# Shaping a nanobody against a bacterial nucleotidyltransferase domain

A lone tryptophan marks the binding site on this target, a bacterial nucleotidyltransferase domain-containing protein. It shares the site with leucines, acidic residues and several arginines. Every structure and effect on binding described here comes from computer prediction, not measurement.

Target sequence: MVDATVMSAIRAYLDQVREAGIHVSRAVLFGSHARGQGGPDSDIDLVVIAPEFDPRPDRELVRRLWRVRATSDSRIEPIAAGVRQWEREDGSALLELARREGVEVG

Starting nanobody: QVKLEESGGGLVQAGGSLRLSCAASGRTSGIYFRGWFRQTPGKERELVAAITGSRGNTHYADSVKGRFTISRDNAKSTVYLQMNSLKPEDTAVYYCAATDIFDLPDYWGPGTQVTVSS

A model of the two together, with the target as the first chain:
């Protein structure tokens, strides 16, 4: 049960990411907001899944996610993942956590 | 360019406690995820506990909730796993892991053995 204002912030962020040239296919929220337990000071931990990040996210593309965050919602902490990277369970500790506990949001 | 090193493992009797430490060295400024996994021979590794983000969201496997606590000291670039009420089933090699959101890939420590005797 994700708060509606958090969902609105995520959707606006993802739209801006798409405008920045990244073809977001899915997004996964994890952490306290995914559990409906986030407060106003809680991070919005968000995996952004796009083919441009395969096989692994390029550093400059990751910086682009963070630049978009700066003009959107500063609580958002975006994590880049490739489509194939997300589906392969390739040993990434952070992605394993997000797959286990996350909620798809876009 | 990030190196992780676990310490604090050892032999302990059931019901006892241990505190594991994981020190990070090198360029740590982009590290988002710090966590602990464990593995017994012949089994897949499993997540034990993790701490993520600027404000430190914590995550625990169901099998350790209420007994283990993850914490971090950002000034020392170190995460801790306080393990209380240990059971023989907690016997495993414990690995710390970190994920940097600006560089590839995950970083893993070499592991530390925890053995809980009955």
């Amino acid at each position: 049960m994700v708060d509606a204002t958090v969902m609105s912030a995520i959707r606006a962020y993802l739209d801006q990411v798409r405008e920045a040239g990244i073809h977001v296919s899915r997004a996964v929220l994890f952490g306290s907001h995914a559990r409906g337990q986030g407060g106003p000071d809680s991070d919005i931990d968000l995996v952004v899944i796009a083919p441009e990040f395969d096989p692994r996210p390029d550093r400059e593309l990751v910086r682009r996610l963070w630049r978009v965050r700066a003009t959107s919602d500063s609580r958002i902490e975006p994590i880049a993942a490739g489509v194939r990277q997300w589906e392969r369970e390739d040993g990434s500790a952070l992605l394993e956590l997000a797959r286990r506990e996350g909620v798809e949001v876009g | 360019q990030v190196k992780l090193e676990e310490s604090g493992g050892g032999l302990v009797q059931a019901g006892g406690s241990l505190r594991l430490s994981c020190a990070a060295s090198g360029r740590t400024s982009g590290i988002y995820f710090r966590g602990w996994f464990r593995q017994t021979p012949g089994k897949e590794r499993e997540l034990v506990a993790a701490i993520t983000g600027s404000r430190g969201n914590t995550h625990y496997a169901d099998s350790v909730k209420g007994r283990f606590t993850i914490s971090r000291d950002n000034a020392k670039s170190t995460v801790y796993l306080q393990m209380n009420s240990l059971k023989p089933e907690d016997t495993a090699v414990y690995y710390c892991a970190a994920t940097d959101i600006f560089d590839l890939p995950d970083y893993w420590g070499p592991g530390t053995q925890v053995t809980v005797s009955s």

Residues are numbered sequentially along each chain, not by an antibody scheme. All substitutions are in the nanobody, and each mutant is compared with the parent sequence, the best design so far.

## 1. p.Phe33Ile/p.Arg55Asn

Phe33 in CDR1 rests on the target's Ala93, Leu94 and Leu97, while Arg55 in CDR2 hydrogen-bonds to its Asp41 and Asp43. Can smaller side chains serve?

Predicted binding is greatly reduced, and the mutant is dropped. No reliable complex emerges. Losing either the aromatic ring or the positive charge beside the aspartates could be responsible.

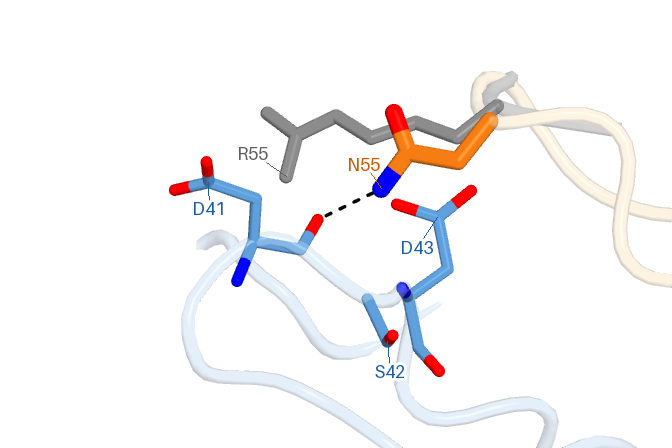
The p.Arg55Asn substitution near target Asp41, Ser42 and Asp43, with the old side chain gray, the new one orange and target residues blue. Throughout, dashed lines are the polar contacts of just the one model drawn; a bond that most other predictions lack is treated as absent in the text.

## 2. p.Pro105Trp

Pro105 in CDR3 makes no consistent contact with the target. What does a large aromatic residue do here?

This mutant is predicted to bind more tightly and becomes the parent sequence. Trp105 lies against the target's Arg56, which also gains a hydrogen bond from the backbone of nanobody Asp103, although nanobody Ile101 leaves target Trp66. An indole ring pairs well with arginine, which probably explains the gain.

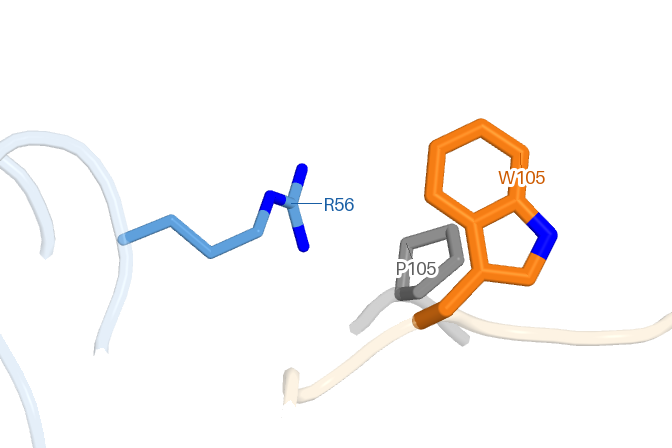
The p.Pro105Trp substitution with target Arg56.

## 3. p.Tyr32Leu/p.Asn57Leu

Tyr32 in CDR1 hydrogen-bonds to the target's Asp45 and Glu77 and touches its Ile79 and Leu94. Asn57 in CDR2 also bonds to Asp45. How do two leucines fare?

The result is a large predicted loss, so neither is kept. The binding mode is uncertain. Leucine offers the carboxylates no hydrogen bond, a plausible cost at either position.

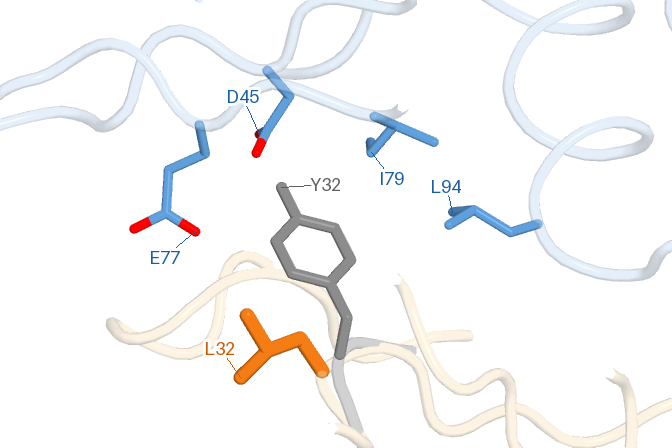
The p.Tyr32Leu substitution with target Asp45, Glu77, Ile79 and Leu94.

## 4. p.Phe33Tyr/p.His59Tyr

Phe33 covers the target's Ala93, Leu94 and Leu97. His59 in CDR2 touches its Phe30 and Leu97 and hydrogen-bonds to its Glu101. What happens with tyrosine at both positions?

Predicted binding is improved, and both substitutions carry forward. Tyr33 keeps the same partners, while Tyr59 extends to the target's Arg35 and Gly31, bonding to the glycine backbone. Nanobody Asn57 gains bonds to target Ser32, though some framework packing disappears. Broader CDR2 contact may help, but neither tyrosine can be credited alone.

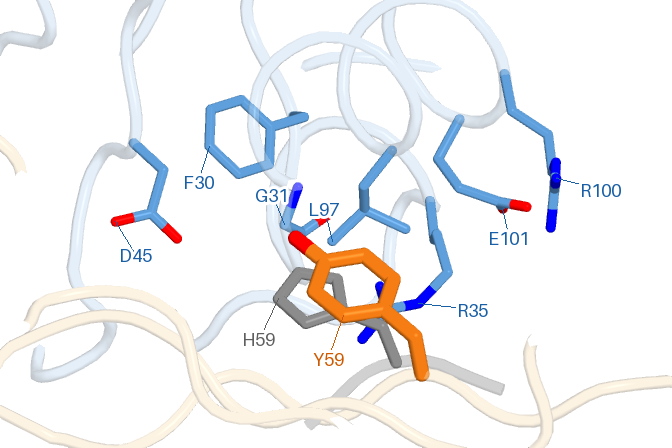
The p.His59Tyr substitution with target Phe30, Gly31, Arg35, Leu97 and Glu101.

## 5. p.Tyr33Trp/p.Leu104Pro

Tyr33 meets the target's Ala93, Leu94 and Leu97, and Leu104 in CDR3 meets its Leu95. How does the interface respond to a bigger ring and a stiffer loop?

The pair is expected to reduce affinity sharply and is set aside. Trp33 loses target Leu97, Pro104 trades target Leu95 for Pro57, and some CDR2 hydrogen bonds vanish. Either substitution might disturb the fit against the leucines.

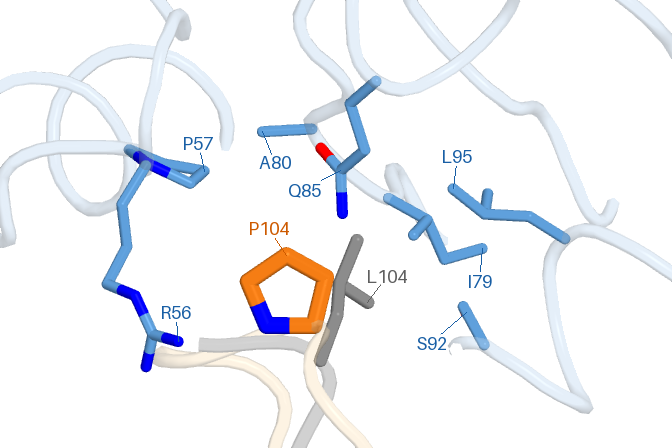
The p.Leu104Pro substitution with target Pro57, Ile79, Ser92 and Leu95.

## 6. p.Thr99Val

Thr99 in CDR3 sits against the target's Leu94. What follows from replacing its hydroxyl with a methyl group?

The mutant is predicted to bind more weakly, so the parent sequence stands. Val99 still touches Leu94, but nanobody Asn57 loses its bond to the target's Ser32 backbone, and nanobody Ile101 leaves target Ile79. The local contact does not explain the loss.

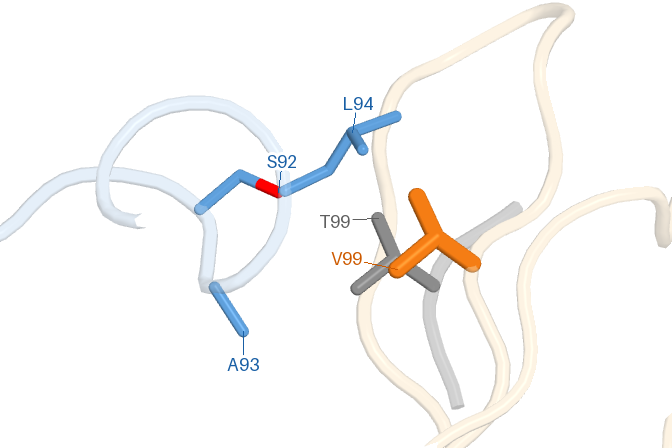
The p.Thr99Val substitution with target Ser92, Ala93 and Leu94.

## 7. p.Thr52Trp

Thr52 in CDR2 hydrogen-bonds to the target's Asp45. Can tryptophan take its place?

Predicted binding falls steeply, and the mutant is not retained. Without a dependable model of the complex, the cause is unclear. The ring may be hard to accommodate in this particular parent sequence.

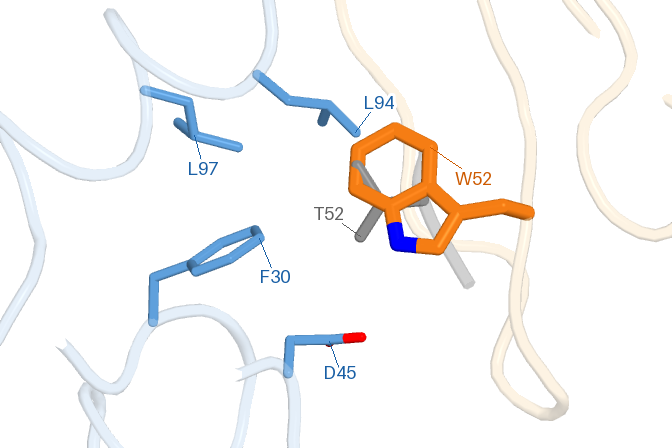
The p.Thr52Trp substitution with target Phe30, Asp45, Leu94 and Leu97.

## 8. p.Thr52Pro/p.Thr99Leu

Thr52 bonds to the target's Asp45, and Thr99 touches its Leu94. What if both become nonpolar?

A large predicted loss leaves the parent sequence in place. The nanobody finds no convincing position on the target. Proline cannot donate a hydrogen bond to Asp45, and leucine needs more room than threonine, but their effects cannot be separated.

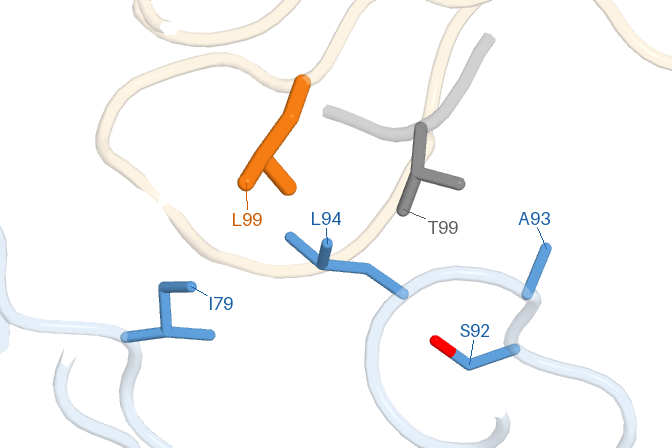
The p.Thr99Leu substitution with target Ile79, Ser92, Ala93 and Leu94.

## 9. p.Thr52Trp/p.Thr99Val

The same threonines still contact the target's Asp45 and Leu94. What do the substitutions from mutants 6 and 7 do together?

The combination is expected to enhance affinity and becomes the parent sequence. Trp52 bonds to the target's Asp45 and lies against its Phe30 and Leu97, while Val99 stays on Leu94. Nanobody Tyr32 gives up its Asp45 bond and reaches target Trp66, and CDR2 rearranges its bonds to target Asp43.

Tryptophan can serve both an acid and a hydrophobic patch. Since each substitution alone brings a predicted loss, valine perhaps permits an arrangement that accommodates the ring.

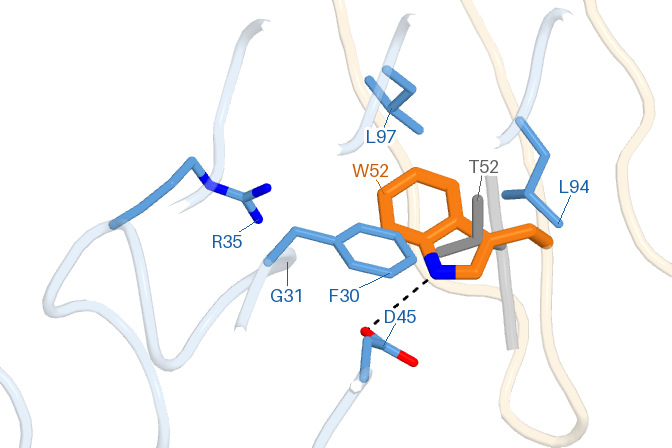
The p.Thr52Trp substitution with target Phe30, Asp45, Leu94 and Leu97.

## 10. p.Asn57Thr

Asn57 now hydrogen-bonds to the target's Asp43. How does a shorter, branched polar residue compare?

There is a predicted gain, and threonine is carried forward. Thr57 only grazes the target. However, the backbone of nanobody Thr58 now bonds to target Arg35, and nanobody Leu47 and Tyr59 engage target Arg100. The benefit seems indirect, perhaps from letting neighbors settle closer.

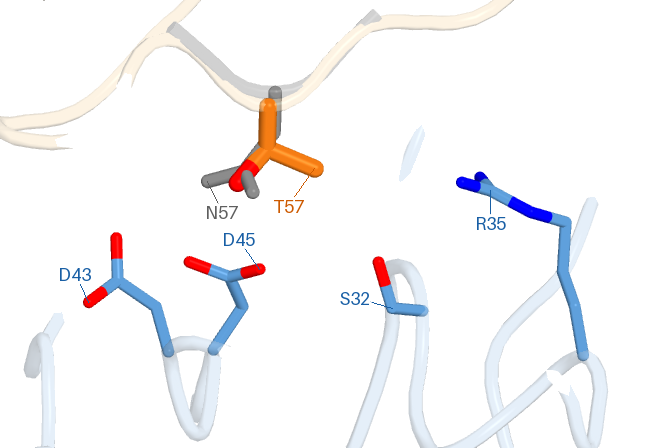
The p.Asn57Thr substitution with target Ser32, Arg35, Asp43 and Asp45.

## 11. p.Trp52Ile

Trp52 spans the target's Phe30, Asp45 and Leu97. Is an aliphatic side chain enough?

The mutant is predicted to bind much more weakly, so tryptophan stays. Ile52 touches only Phe30, and the nanobody's Leu47 contact and Tyr59 bond with target Arg100 are lost. Although nanobody Tyr32 bonds to Asp45 again, this background appears to need the indole's reach and hydrogen-bond donor.

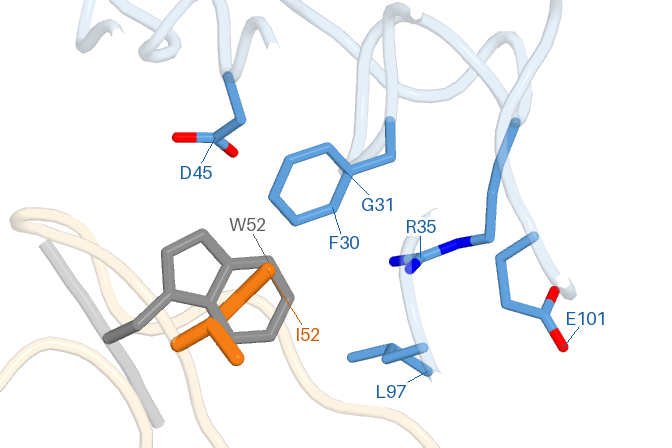
The p.Trp52Ile substitution with target Phe30, Asp45 and Leu97.

## 12. p.Tyr59Phe

Tyr59 leans on the target's Leu97 and Arg100 and hydrogen-bonds to the arginine. How much does its hydroxyl matter?

Predicted binding is essentially unchanged, and the parent sequence is kept. Phe59 touches both residues without the hydrogen bond, while nanobody Leu47 slips off Arg100. The ring probably supplies most of this position's contribution.

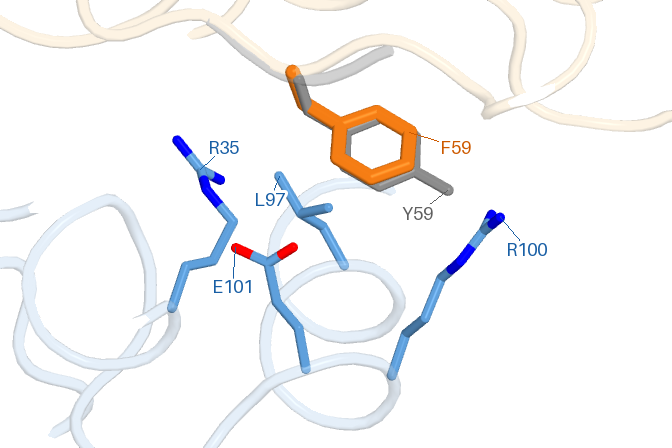
The p.Tyr59Phe substitution with target Arg35, Leu97, Arg100 and Glu101.

## 13. p.Tyr32Lys/p.Leu104Met

Tyr32 contacts the target's Trp66, Ile79 and Leu94 and bonds to its Glu77. Leu104 touches target Ile79 and Leu95, with a backbone bond to Ser92. What do long, flexible replacements bring?

Predicted binding is greatly reduced, and both are discarded. Lys32 retains only Trp66. Met104 keeps its hydrophobic partners and adds target Pro57, but its backbone bond moves to target Arg56. The lost tyrosine contacts are a likely cost, though methionine may contribute.

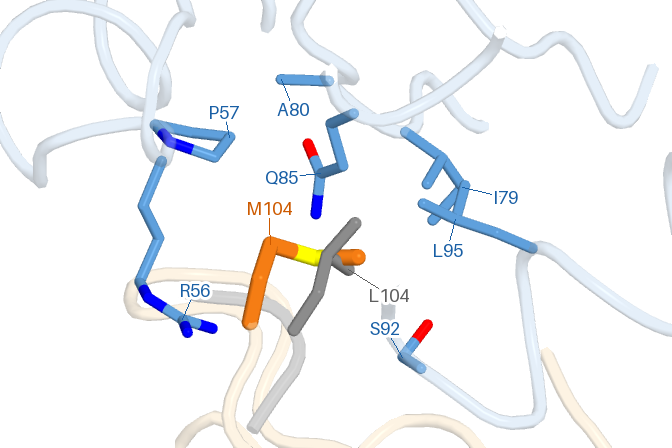
The p.Leu104Met substitution with target Arg56, Pro57, Ile79, Ser92 and Leu95.

## 14. p.Leu104Tyr

Leu104 sits against the target's Ile79 and Leu95 and bonds through its backbone to Ser92. How does an aromatic ring behave here?

This substitution is expected to reduce affinity greatly and is not adopted. Tyr104 keeps Ile79, touches target Pro57 and bonds to target Arg56 and Ala80, but abandons Leu95 and Ser92. Nanobody Asp103 also loses its Arg56 bond. The ring may displace CDR3, outweighing the new contacts.

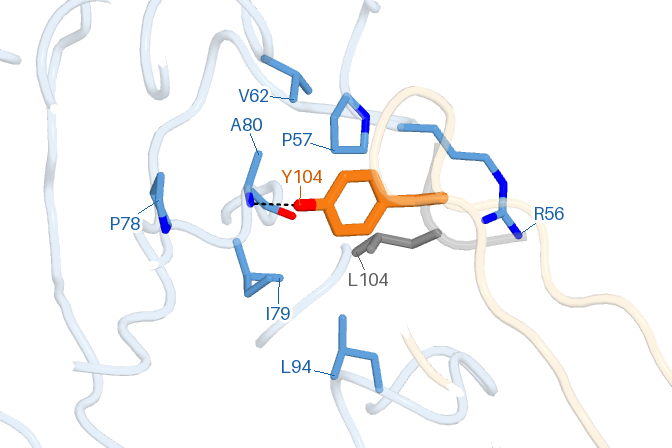
The p.Leu104Tyr substitution with target Arg56, Pro57, Ile79 and Ala80.

## 15. p.Ser54Arg

Ser54 in CDR2 hydrogen-bonds to the target's Glu77. What is the effect of a positive charge?

Predicted binding stays about the same, and serine remains. Arg54 forms a salt bridge with Glu77 but also approaches the target's Arg69. Attraction and repulsion may roughly cancel.

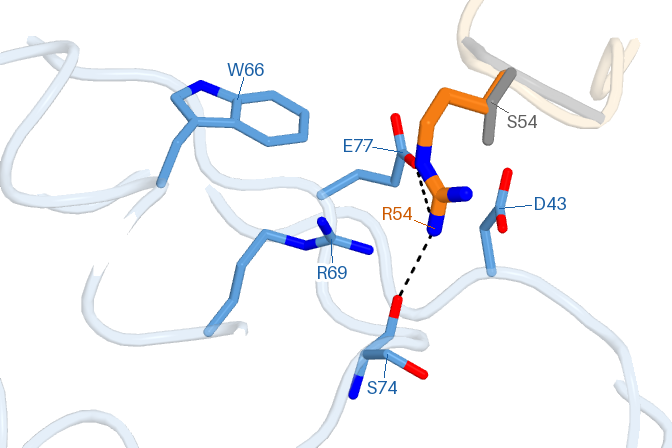
The p.Ser54Arg substitution with target Arg69 and Glu77.

## 16. p.Phe102Lys

Phe102 in CDR3 rests on the target's Arg59 and Val62. Can lysine fill the role?

The outcome is a large predicted loss, and phenylalanine stays. Lys102 makes only glancing contact, nanobody Tyr32 and Ile101 both leave target Trp66, and nanobody Leu104 loses its bond to target Ser92. A positive charge probably suits this greasy, arginine-flanked surface poorly.

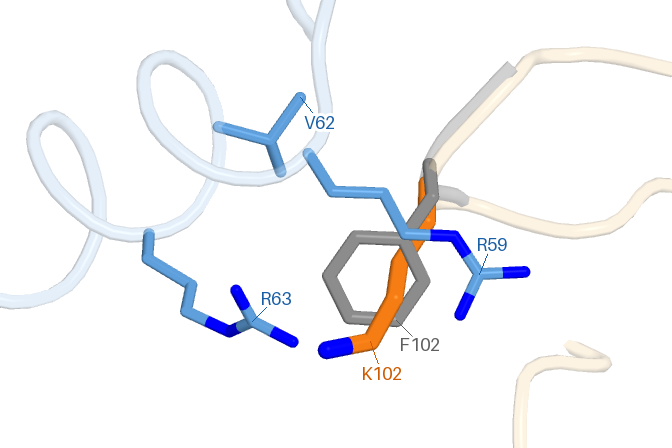
The p.Phe102Lys substitution with target Arg59, Val62 and Arg63.

## What this target wants from a binder

The best design is mutant 10, carrying p.Phe33Tyr/p.Thr52Trp/p.Asn57Thr/p.His59Tyr/p.Thr99Val/p.Pro105Trp. Its interface is modelled with confidence, and it is predicted to bind far more tightly than the starting nanobody.

Final nanobody: QVKLEESGGGLVQAGGSLRLSCAASGRTSGIYYRGWFRQTPGKERELVAAIWGSRGTTYYADSVKGRFTISRDNAKSTVYLQMNSLKPEDTAVYYCAAVDIFDLWDYWGPGTQVTVSS

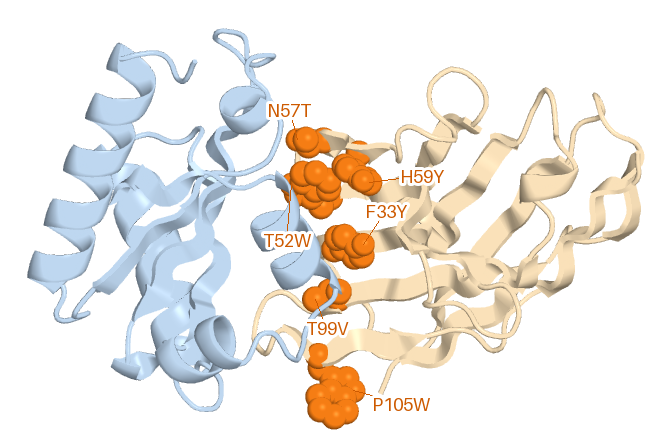
The whole final complex, with the target pale blue, the nanobody pale orange and side chains that differ from the start as orange spheres.

The predictions favor aromatic side chains across the interface: nanobody Trp105 on target Arg56, Phe102 on target Arg59 and Val62, and tyrosine or phenylalanine at nanobody position 59 on target Leu97 and Arg100. Nanobody Trp52, bridging target Asp45, Phe30 and Leu97, is favored when paired with Val99.

They also favor leucine at nanobody position 104, against target Ile79 and Leu95, and a compact threonine at 57. Nanobody Tyr32 (on target Trp66 and Glu77), Tyr33 (on target Ala93 and Leu94) and Arg55 (on target Asp41 and Asp43) look worth keeping, though they are only ever changed alongside another residue.

The predictions argue against lysine at nanobody position 102, tyrosine at 104, isoleucine at 52, and introducing Trp52 or Val99 alone. Arginine at 54 offers no predicted advantage, since its salt bridge comes with a like charge nearby.